# Mutating a minibinder against a DUF6916 protein

The target was a DUF6916 domain-containing protein from Alcanivoracaceae.

Target sequence: MMVTLEQWKNCEGQVFTLEDGSTLTLAEVSVPSMAEGWECFSLLFAGNQQREQGTVAMRHDAAGELTVFLVPLGPLGSNDGTCYFEAVFNRQVANS

Starting binder: SINNFKMEADKKIVKKLRDLVAKAMRENLNDKKTLDKLRKLMKEALKNSPQRKSPRVRRLLRKVEGVKDKDVIQHAQYVLSKVKQ

Co-folded model of the target and the binder:
């Protein structure tokens, strides 16, 4: 099932659980950009451990079970152990 | 002076990558030939990016050959987001 941009926005600030039991908080949903029939947006996740780039399985009560490709961004200037990750989405708008 | 031919070539590479990613997602393509084309186009787009010297673009370029086949399309989408300015 595909989670919509609006559903992601409704989950901002909420916690997602990964298969290994660890968590990521959805810290930000970007303002979407629209170009040539495409909707593009990104998600910023915050966690407390480093991860290699890759696809992870997540779970959230409202969004269900989903997979997300995460790219590590590092601490982004924080010094409290927070590690940030970015997920990007490019989706065709169905109405031509 | 600025070389406009370099900018035109970069835009053509990015467009080819975007079109192939869109096709691969739409048609659920995961054959080796398509994935090899994606890797080739990602490398070209990253090497020719205005930000090619940045640590992030360099890391993405180094990762292209090591990305698992199941993640190639997603890595390409991320590359697109970083080379479009």
């Amino acid at each position: 099932m595909m989670v919509t941009l609006e559903q992601w926005k409704n989950c901002e600030g909420q916690v997602f659980t990964l298969e290994d039991g660890s968590t990521l908080t959805l810290a930000e949903v970007s303002v979407p950009s629209m170009a040539e029939g495409w909707e593009c947006f990104s998600l910023l996740f915050a966690g407390n451990q480093q991860r290699e780039q890759g696809t992870v399985a997540m779970r959230h009560d409202a969004a269900g079970e989903l997979t997300v490709f995460l790219v590590p961004l590092g601490p982004l200037g924080s010094n409290d152990g927070t590690c940030y990750f970015e997920a990007v989405f490019n989706r065709q708008v169905a109405n031509s | 002076s600025i070389n406009n031919f370099k900018m035109e070539a970069d835009k053509k590479i990015v467009k080819k990558l975007r079109d192939l990613v869109a096709k691969a997602m739409r048609e659920n393509l995961n054959d080796k030939k398509t994935l090899d084309k994606l890797r080739k186009l990602m490398k070209e787009a990253l090497k020719n990016s205005p930000q090619r010297k940045s640590p992030r673009v360099r890391r993405l370029l180094r990762k292209v050959e090591g990305v698992k086949d199941k993640d190639v399309i997603q890595h390409a989408q991320y590359v697109l987001s970083k080379v479009k300015q």

Nothing here was measured: the structures were predicted, and every judgment about binding was inferred from them.

## Helices 3 and 4

The first design combined K63G in helix 3 with H75V and Y78L in helix 4, and predicted binding was far weaker. Originally, the binder's K63 lay against target Q53, and its H75 hydrogen-bonded to that glutamine and touched target F69. Its Y78 covered target V71, E86 and V88, with a hydrogen bond to E86. The variant could not be placed reliably, and no single mutation could be blamed. The starting sequence remained the template, the best design so far.

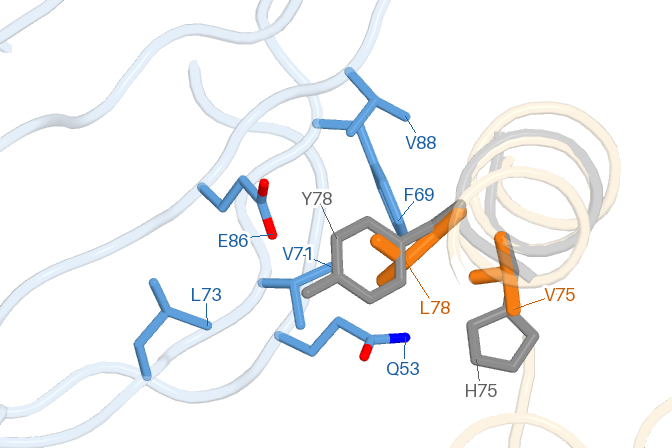
Y78L and H75V laid onto the earlier pose, with old side chains gray, new ones orange, and target residues, including Q53, F69 and E86, blue. Only one of the repeated predictions is pictured each time, with dashes for its possible hydrogen bonds; the text counts only contacts that most of the models share.

Next came K63L alone, a large predicted gain. Leucine kept the contact with target Q53 and added P72. The pose also shifted, bringing the binder's S1 into a hydrogen bond with target E28, and its I2 and N3 against target L44. A nonpolar side chain suits a proline ring and may have encouraged that shift, though the benefit could have come from the newly engaged N-terminus. This became the template.

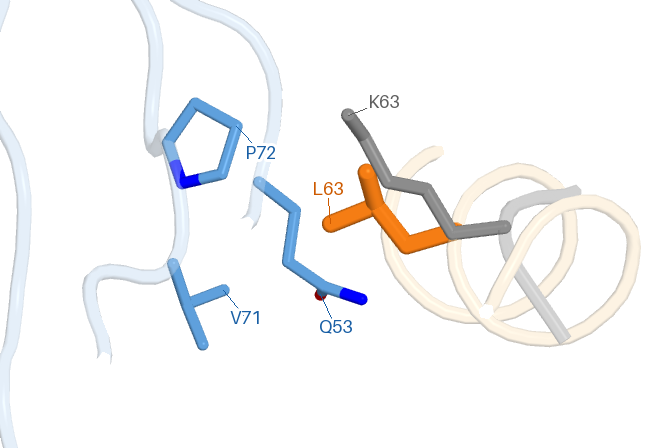
K63L beside target Q53, V71 and P72, with the old binder laid onto the new pose.

R56D, also in helix 3, was computed to be unfavorable. Arginine had reached target L76, whereas aspartate, perhaps too short, found no lasting partner. The binder's I2 picked up L76, and its N3 traded target L44 for L73. The template kept its arginine.

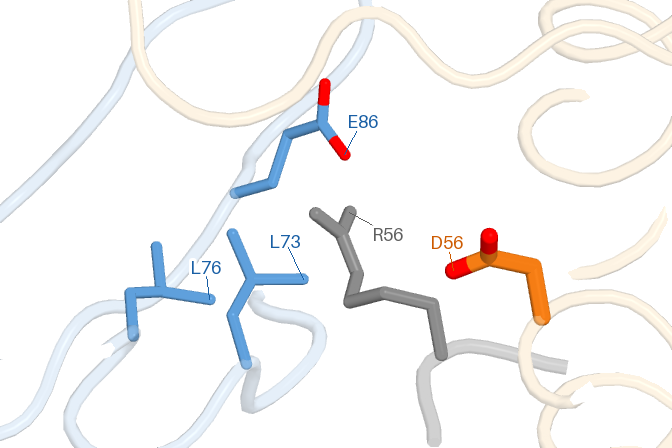
R56D with target L73, L76 and E86.

## The N-terminal loop and the helical face

Pairing N3E in the N-terminal loop with Q77M in helix 4 weakened predicted binding. The binder's N3 had touched target L44 and hydrogen-bonded to E86. Glutamate did neither, plausibly because the two carboxylates repelled each other. The methionine settled against target N90, with a backbone hydrogen bond, but the binder's S1 lost its bond to target E28. Neither mutation was kept.

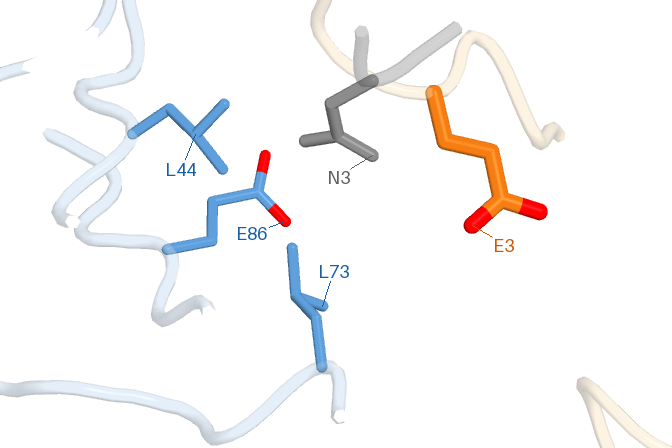
N3E near target L44, L73 and E86.

R59Y in helix 3, together with Q77D and Y78L, brought a large predicted loss and was discarded. In the template, R59 leaned on target L73, and Q77 grazed target N90. Leucine could not supply the tyrosine's hydrogen bond to target E86, which may have mattered, but the modelled complex was too uncertain to show new contacts.

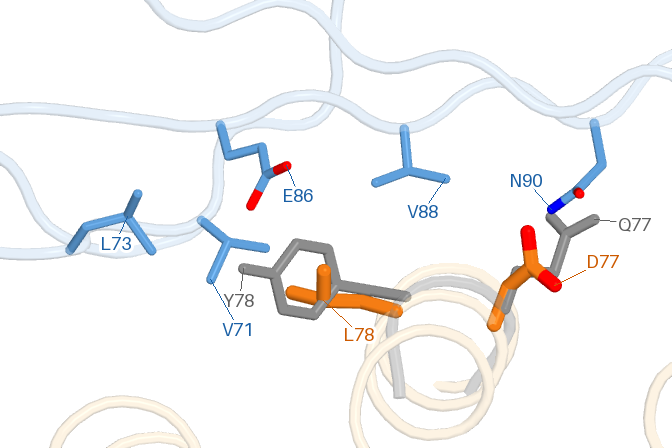
Y78L and Q77D laid onto the template's pose, near target V71, E86, V88 and N90.

With K70R and S81N, both in helix 4, predicted binding was essentially unchanged. The lysine had only brushed target T55, so the arginine apparently gave up little by making no stable contact. Asparagine rested on target V88 just as serine had. The template stood.

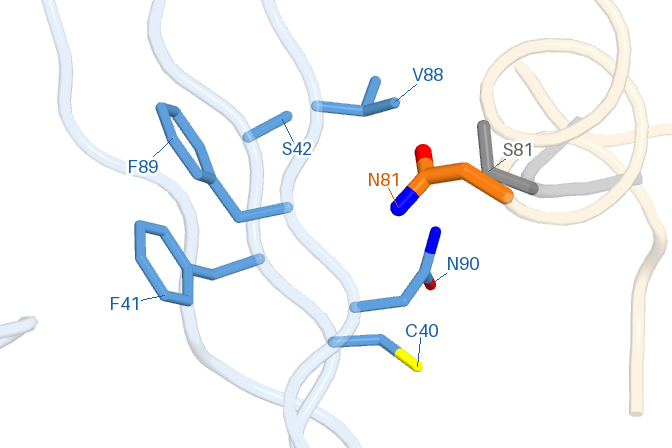
S81N among target C40, F41, V88 and N90.

The combination of I2V, R56L and Y78K was computed to be strongly unfavorable and was dropped. The binder's I2 had nestled against target L44 and Y84, and its R56 against target L76. No dependable placement emerged. Lysine might seem a good partner for target E86, but it probably replaced an aromatic ring poorly over the neighboring valines.

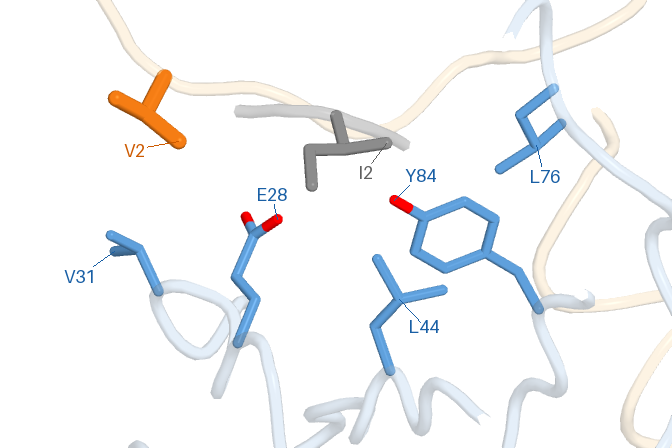
I2V laid onto the template's pose, near target E28, L44 and Y84.

R59E with Q74F, in helices 3 and 4, made no appreciable difference to predicted binding. Glutamate gave up the arginine's contact with target L73 and only skimmed P72 and G74. Phenylalanine met target F69, as glutamine had, so an aromatic pairing offered no evident advantage in this combination. The template was unchanged.

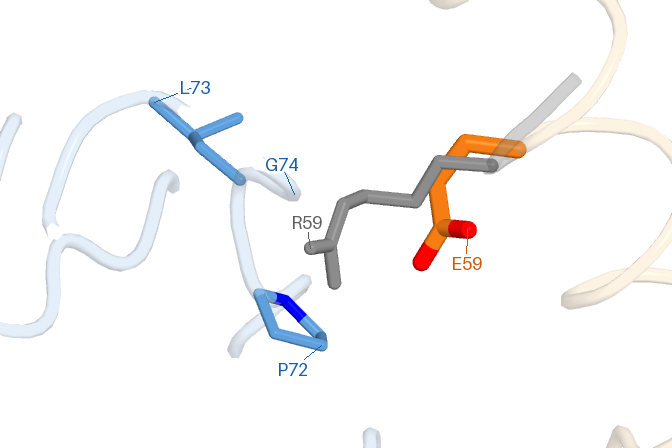
R59E alongside target P72, L73 and G74.

Predicted binding was much weaker with S1N, R56Q and Y78M, which were not retained. Methionine still covered target V71, E86 and V88, but without the hydrogen bond. Binder position 1 also lost its bond to target E28, and position 56 let go of target L76. Any of these losses could have contributed, and new contacts with target W38 and N90 did not make up for them.

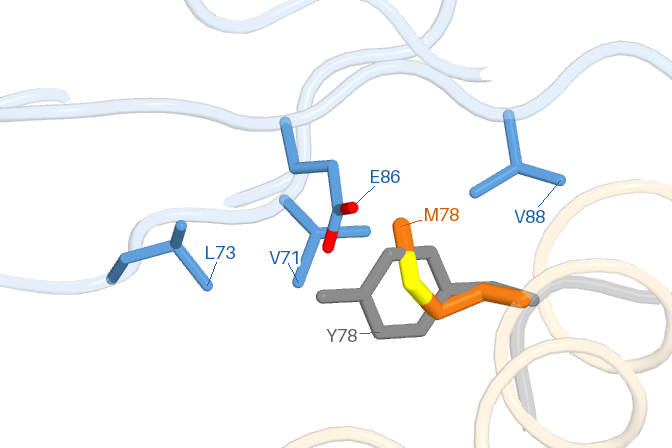
Y78M against target V71, E86 and V88.

The next design carried L63M, Q74H and Y78F, and gave a predicted loss. Methionine traded target Q53 for V71 while keeping P72, and histidine stayed on target F69. Phenylalanine preserved the tyrosine's packing but lacked the hydroxyl to bond with target E86. The loss was milder than in earlier designs that replaced Y78, suggesting that both ring and hydroxyl helped, although the accompanying mutations clouded the comparison. The template stayed.

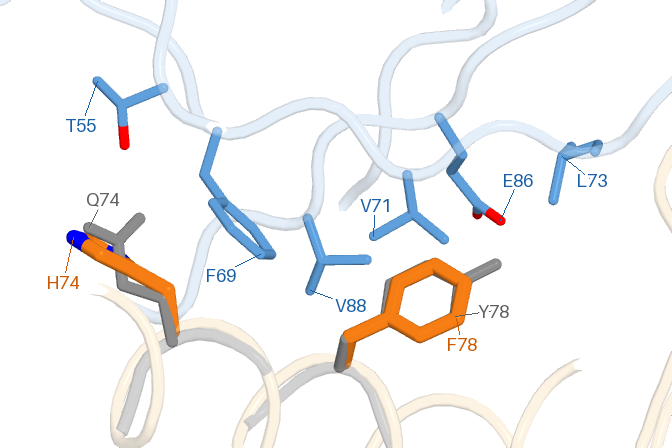
Y78F and Q74H with target F69, V71, E86 and V88.

Together, I2V, Q74F and H75F were computed to be about neutral. Valine touched target L76, replacing the isoleucine's contacts with E28, L44 and Y84. Both phenylalanines met target F69. The one at 75 could not hydrogen-bond to target Q53, but still lay against it and reached V71, so added packing may have offset the missing bond. None of the three went forward.

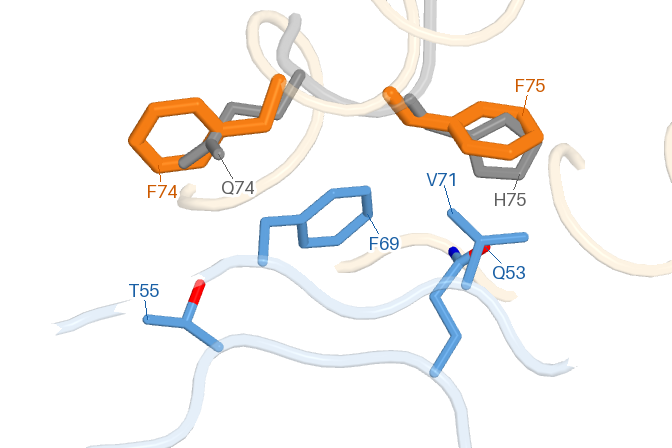
H75F and Q74F near target Q53, F69 and V71.

## Around target W38, E28 and E86

R18A in helix 1, K43I in helix 2 and K84L in the C-terminal loop strengthened predicted binding. None of the original side chains had held a consistent target contact. Now the leucine lay against target E36 and W38, and the alanine grazed W38, while the isoleucine stayed out of contact. The binder's A22 and L80 also gathered on W38, and its Q77 gained a backbone hydrogen bond to target N90, although its D71 lost a bond to target T55. Replacing long, charged side chains with nonpolar ones plausibly made a better home for the tryptophan. All three entered the template.

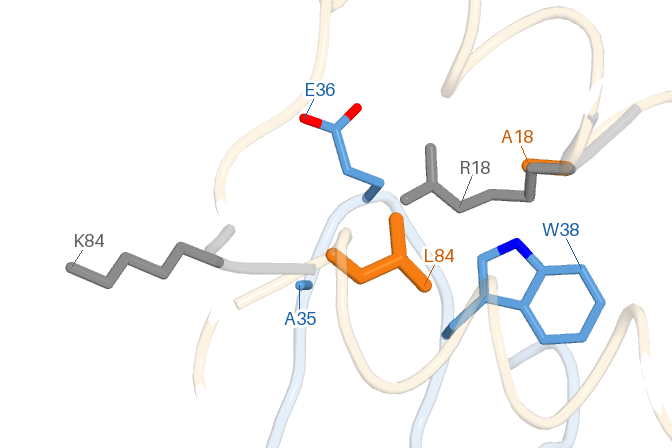
K84L and R18A near target E36 and W38, with the old binder laid onto the new pose.

I2W on its own produced a predicted loss. Tryptophan kept the backbone hydrogen bond to target E28 and spread across E28, S30, L44 and E86, leaving Y84. Its binder neighbors paid a price: S1 lost its bond to target E28, and N3 lost both target L44 and E86. The bulky ring seemed to crowd them out, and isoleucine stayed.

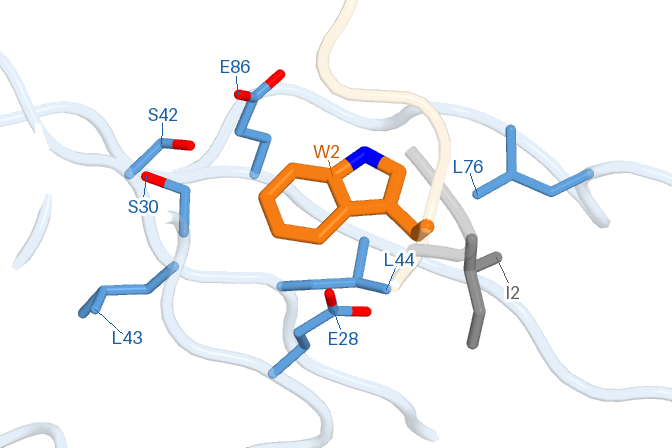
I2W among target E28, S30, L44 and E86.

S81N returned alongside its helix 4 neighbor K82Q, and predicted binding became far weaker. Asparagine added hydrogen bonds to target N90 and the F41 backbone, but glutamine lost the lysine's salt bridge with target E86. The binder's N-terminus also released target E28 and Y84. Since S81N had been tolerated in an earlier background, the missing charge was the likelier cause, though it was not tested alone. Both mutations were dropped.

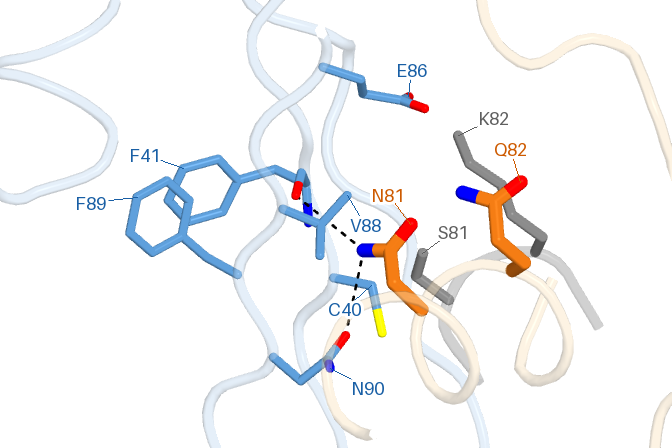
S81N and K82Q with target F41, E86, V88 and N90.

## Helix 1 and the face along target Q53 and F69

A18I with R59M was computed to be unfavorable and was set aside. Isoleucine reached target E36, and methionine lay across target P72 and L73. However, the binder's A22 and L80 came away from target W38, and its Q77 lost the backbone bond to target N90. The larger, branched residue at 18 may have disturbed the fit around the tryptophan.

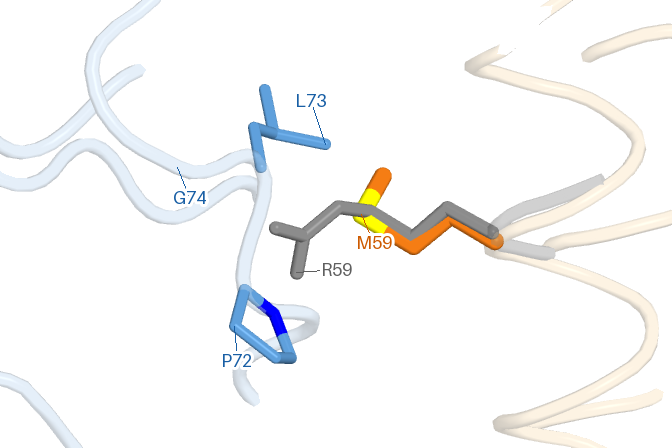
R59M beside target P72, L73 and G74.

A22G in helix 1 and H75M in helix 4 yielded a predicted gain. Glycine made only glancing contact with target W38 and Q92, but the binder's M25 now rested on W38 and its R26 hydrogen-bonded to Q92. Removing a methyl group perhaps let helix 1 settle closer. Methionine at 75 kept the packing against target Q53 and F69 without the histidine's hydrogen bond. Elsewhere, the binder's I2 took over target L76 from R56 and lost its backbone bond to target E28. The pair joined the template, with their separate contributions unresolved.

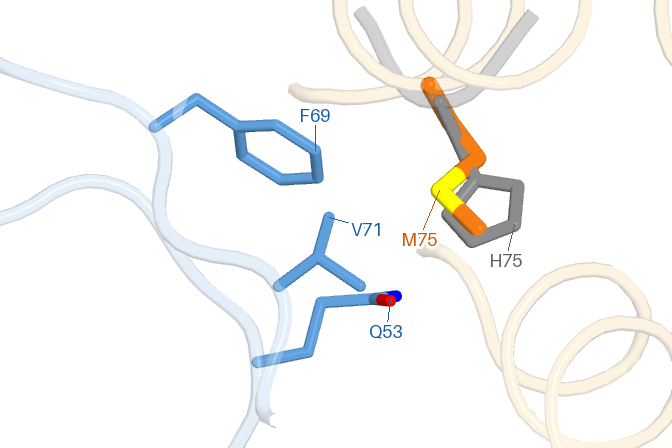
H75M against target Q53, F69 and V71.

L63K restored the original lysine, and predicted binding stayed about level. Lysine kept the packing and backbone hydrogen bond with target Q53, and touched V71 instead of P72. The contacts did not fully explain why a change that once mattered so much now mattered so little. Perhaps the interactions acquired since then held the pose without leucine's help. The template retained L63.

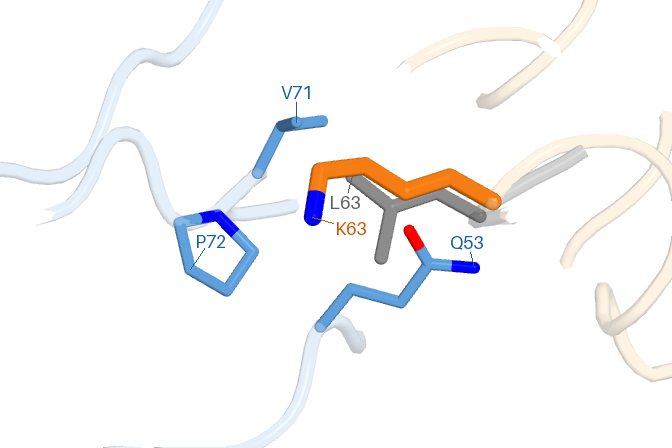
L63K with target Q53, V71 and P72.

D71I and Q74D, both in helix 4, brought neither a clear predicted gain nor a loss. The template's D71 was again hydrogen-bonded to target T55, and isoleucine exchanged that bond for contact with target Q53. Both binder positions still touched target F69, suggesting that this patch accepted varied chemistry. The mutations were not adopted.

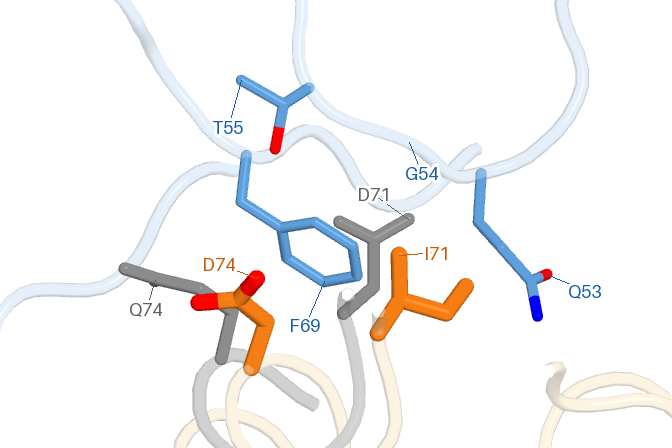
D71I and Q74D near target Q53, T55 and F69.

S1Q, G22I and Y78I were computed to be highly unfavorable, leaving the template as it was. They replaced the serine that bonded to target E28, added bulk near target W38, and removed the tyrosine that bonded to target E86. Each was a plausible liability, but without a trustworthy model of the complex they could not be told apart.

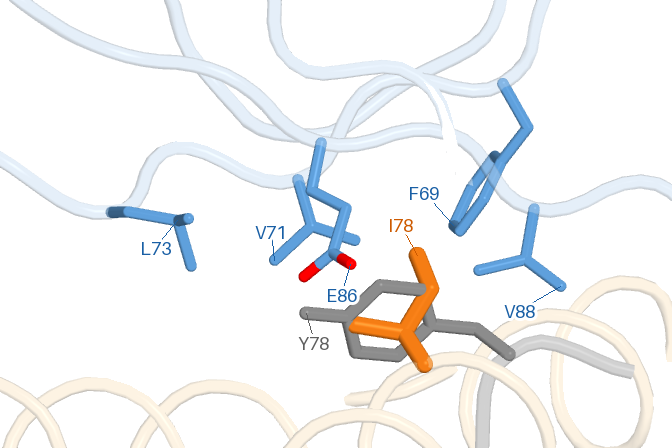
Y78I with target F69, V71, E86 and V88.

## The whole interface

The best design overall carried R18A, A22G, K43I, K63L, H75M and K84L. Its interface was modelled with confidence, and its predicted binding was far stronger than that of the starting binder.

Final binder: SINNFKMEADKKIVKKLADLVGKAMRENLNDKKTLDKLRKLMIEALKNSPQRKSPRVRRLLRLVEGVKDKDVIQMAQYVLSKVLQ

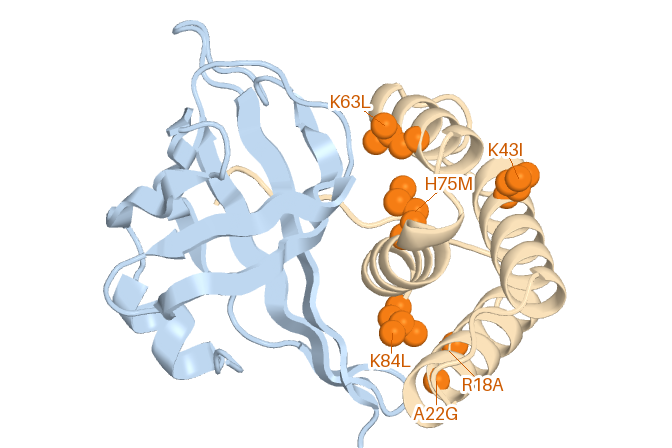
The final complex, with the target pale blue, the binder pale orange, and side chains that differ from the start as orange spheres.

The predictions favored a helix 4 that offered tyrosine at 78, covering target V71 and V88 and hydrogen-bonding to E86, and lysine at 82, forming a salt bridge with the same glutamate. Every design that replaced either showed a predicted loss, though always alongside other mutations.

Around target W38, they favored nonpolar side chains at binder positions 25, 80 and 84, with small residues at 18 and 22. At the binder's N-terminus, they favored S1 and N3 as hydrogen-bond partners for target E28 and E86, flanking a medium-sized hydrophobic residue. Leucine at binder position 63 helped greatly at first but later appeared replaceable, and positions 71, 74 and 75 tolerated several side chains that stayed against target F69.

The predictions argued against tryptophan at binder position 2 and aspartate at 56. Less certainly, because the mutations came in combinations, they also argued against an acid at 3 and bulky residues at 18 or 22.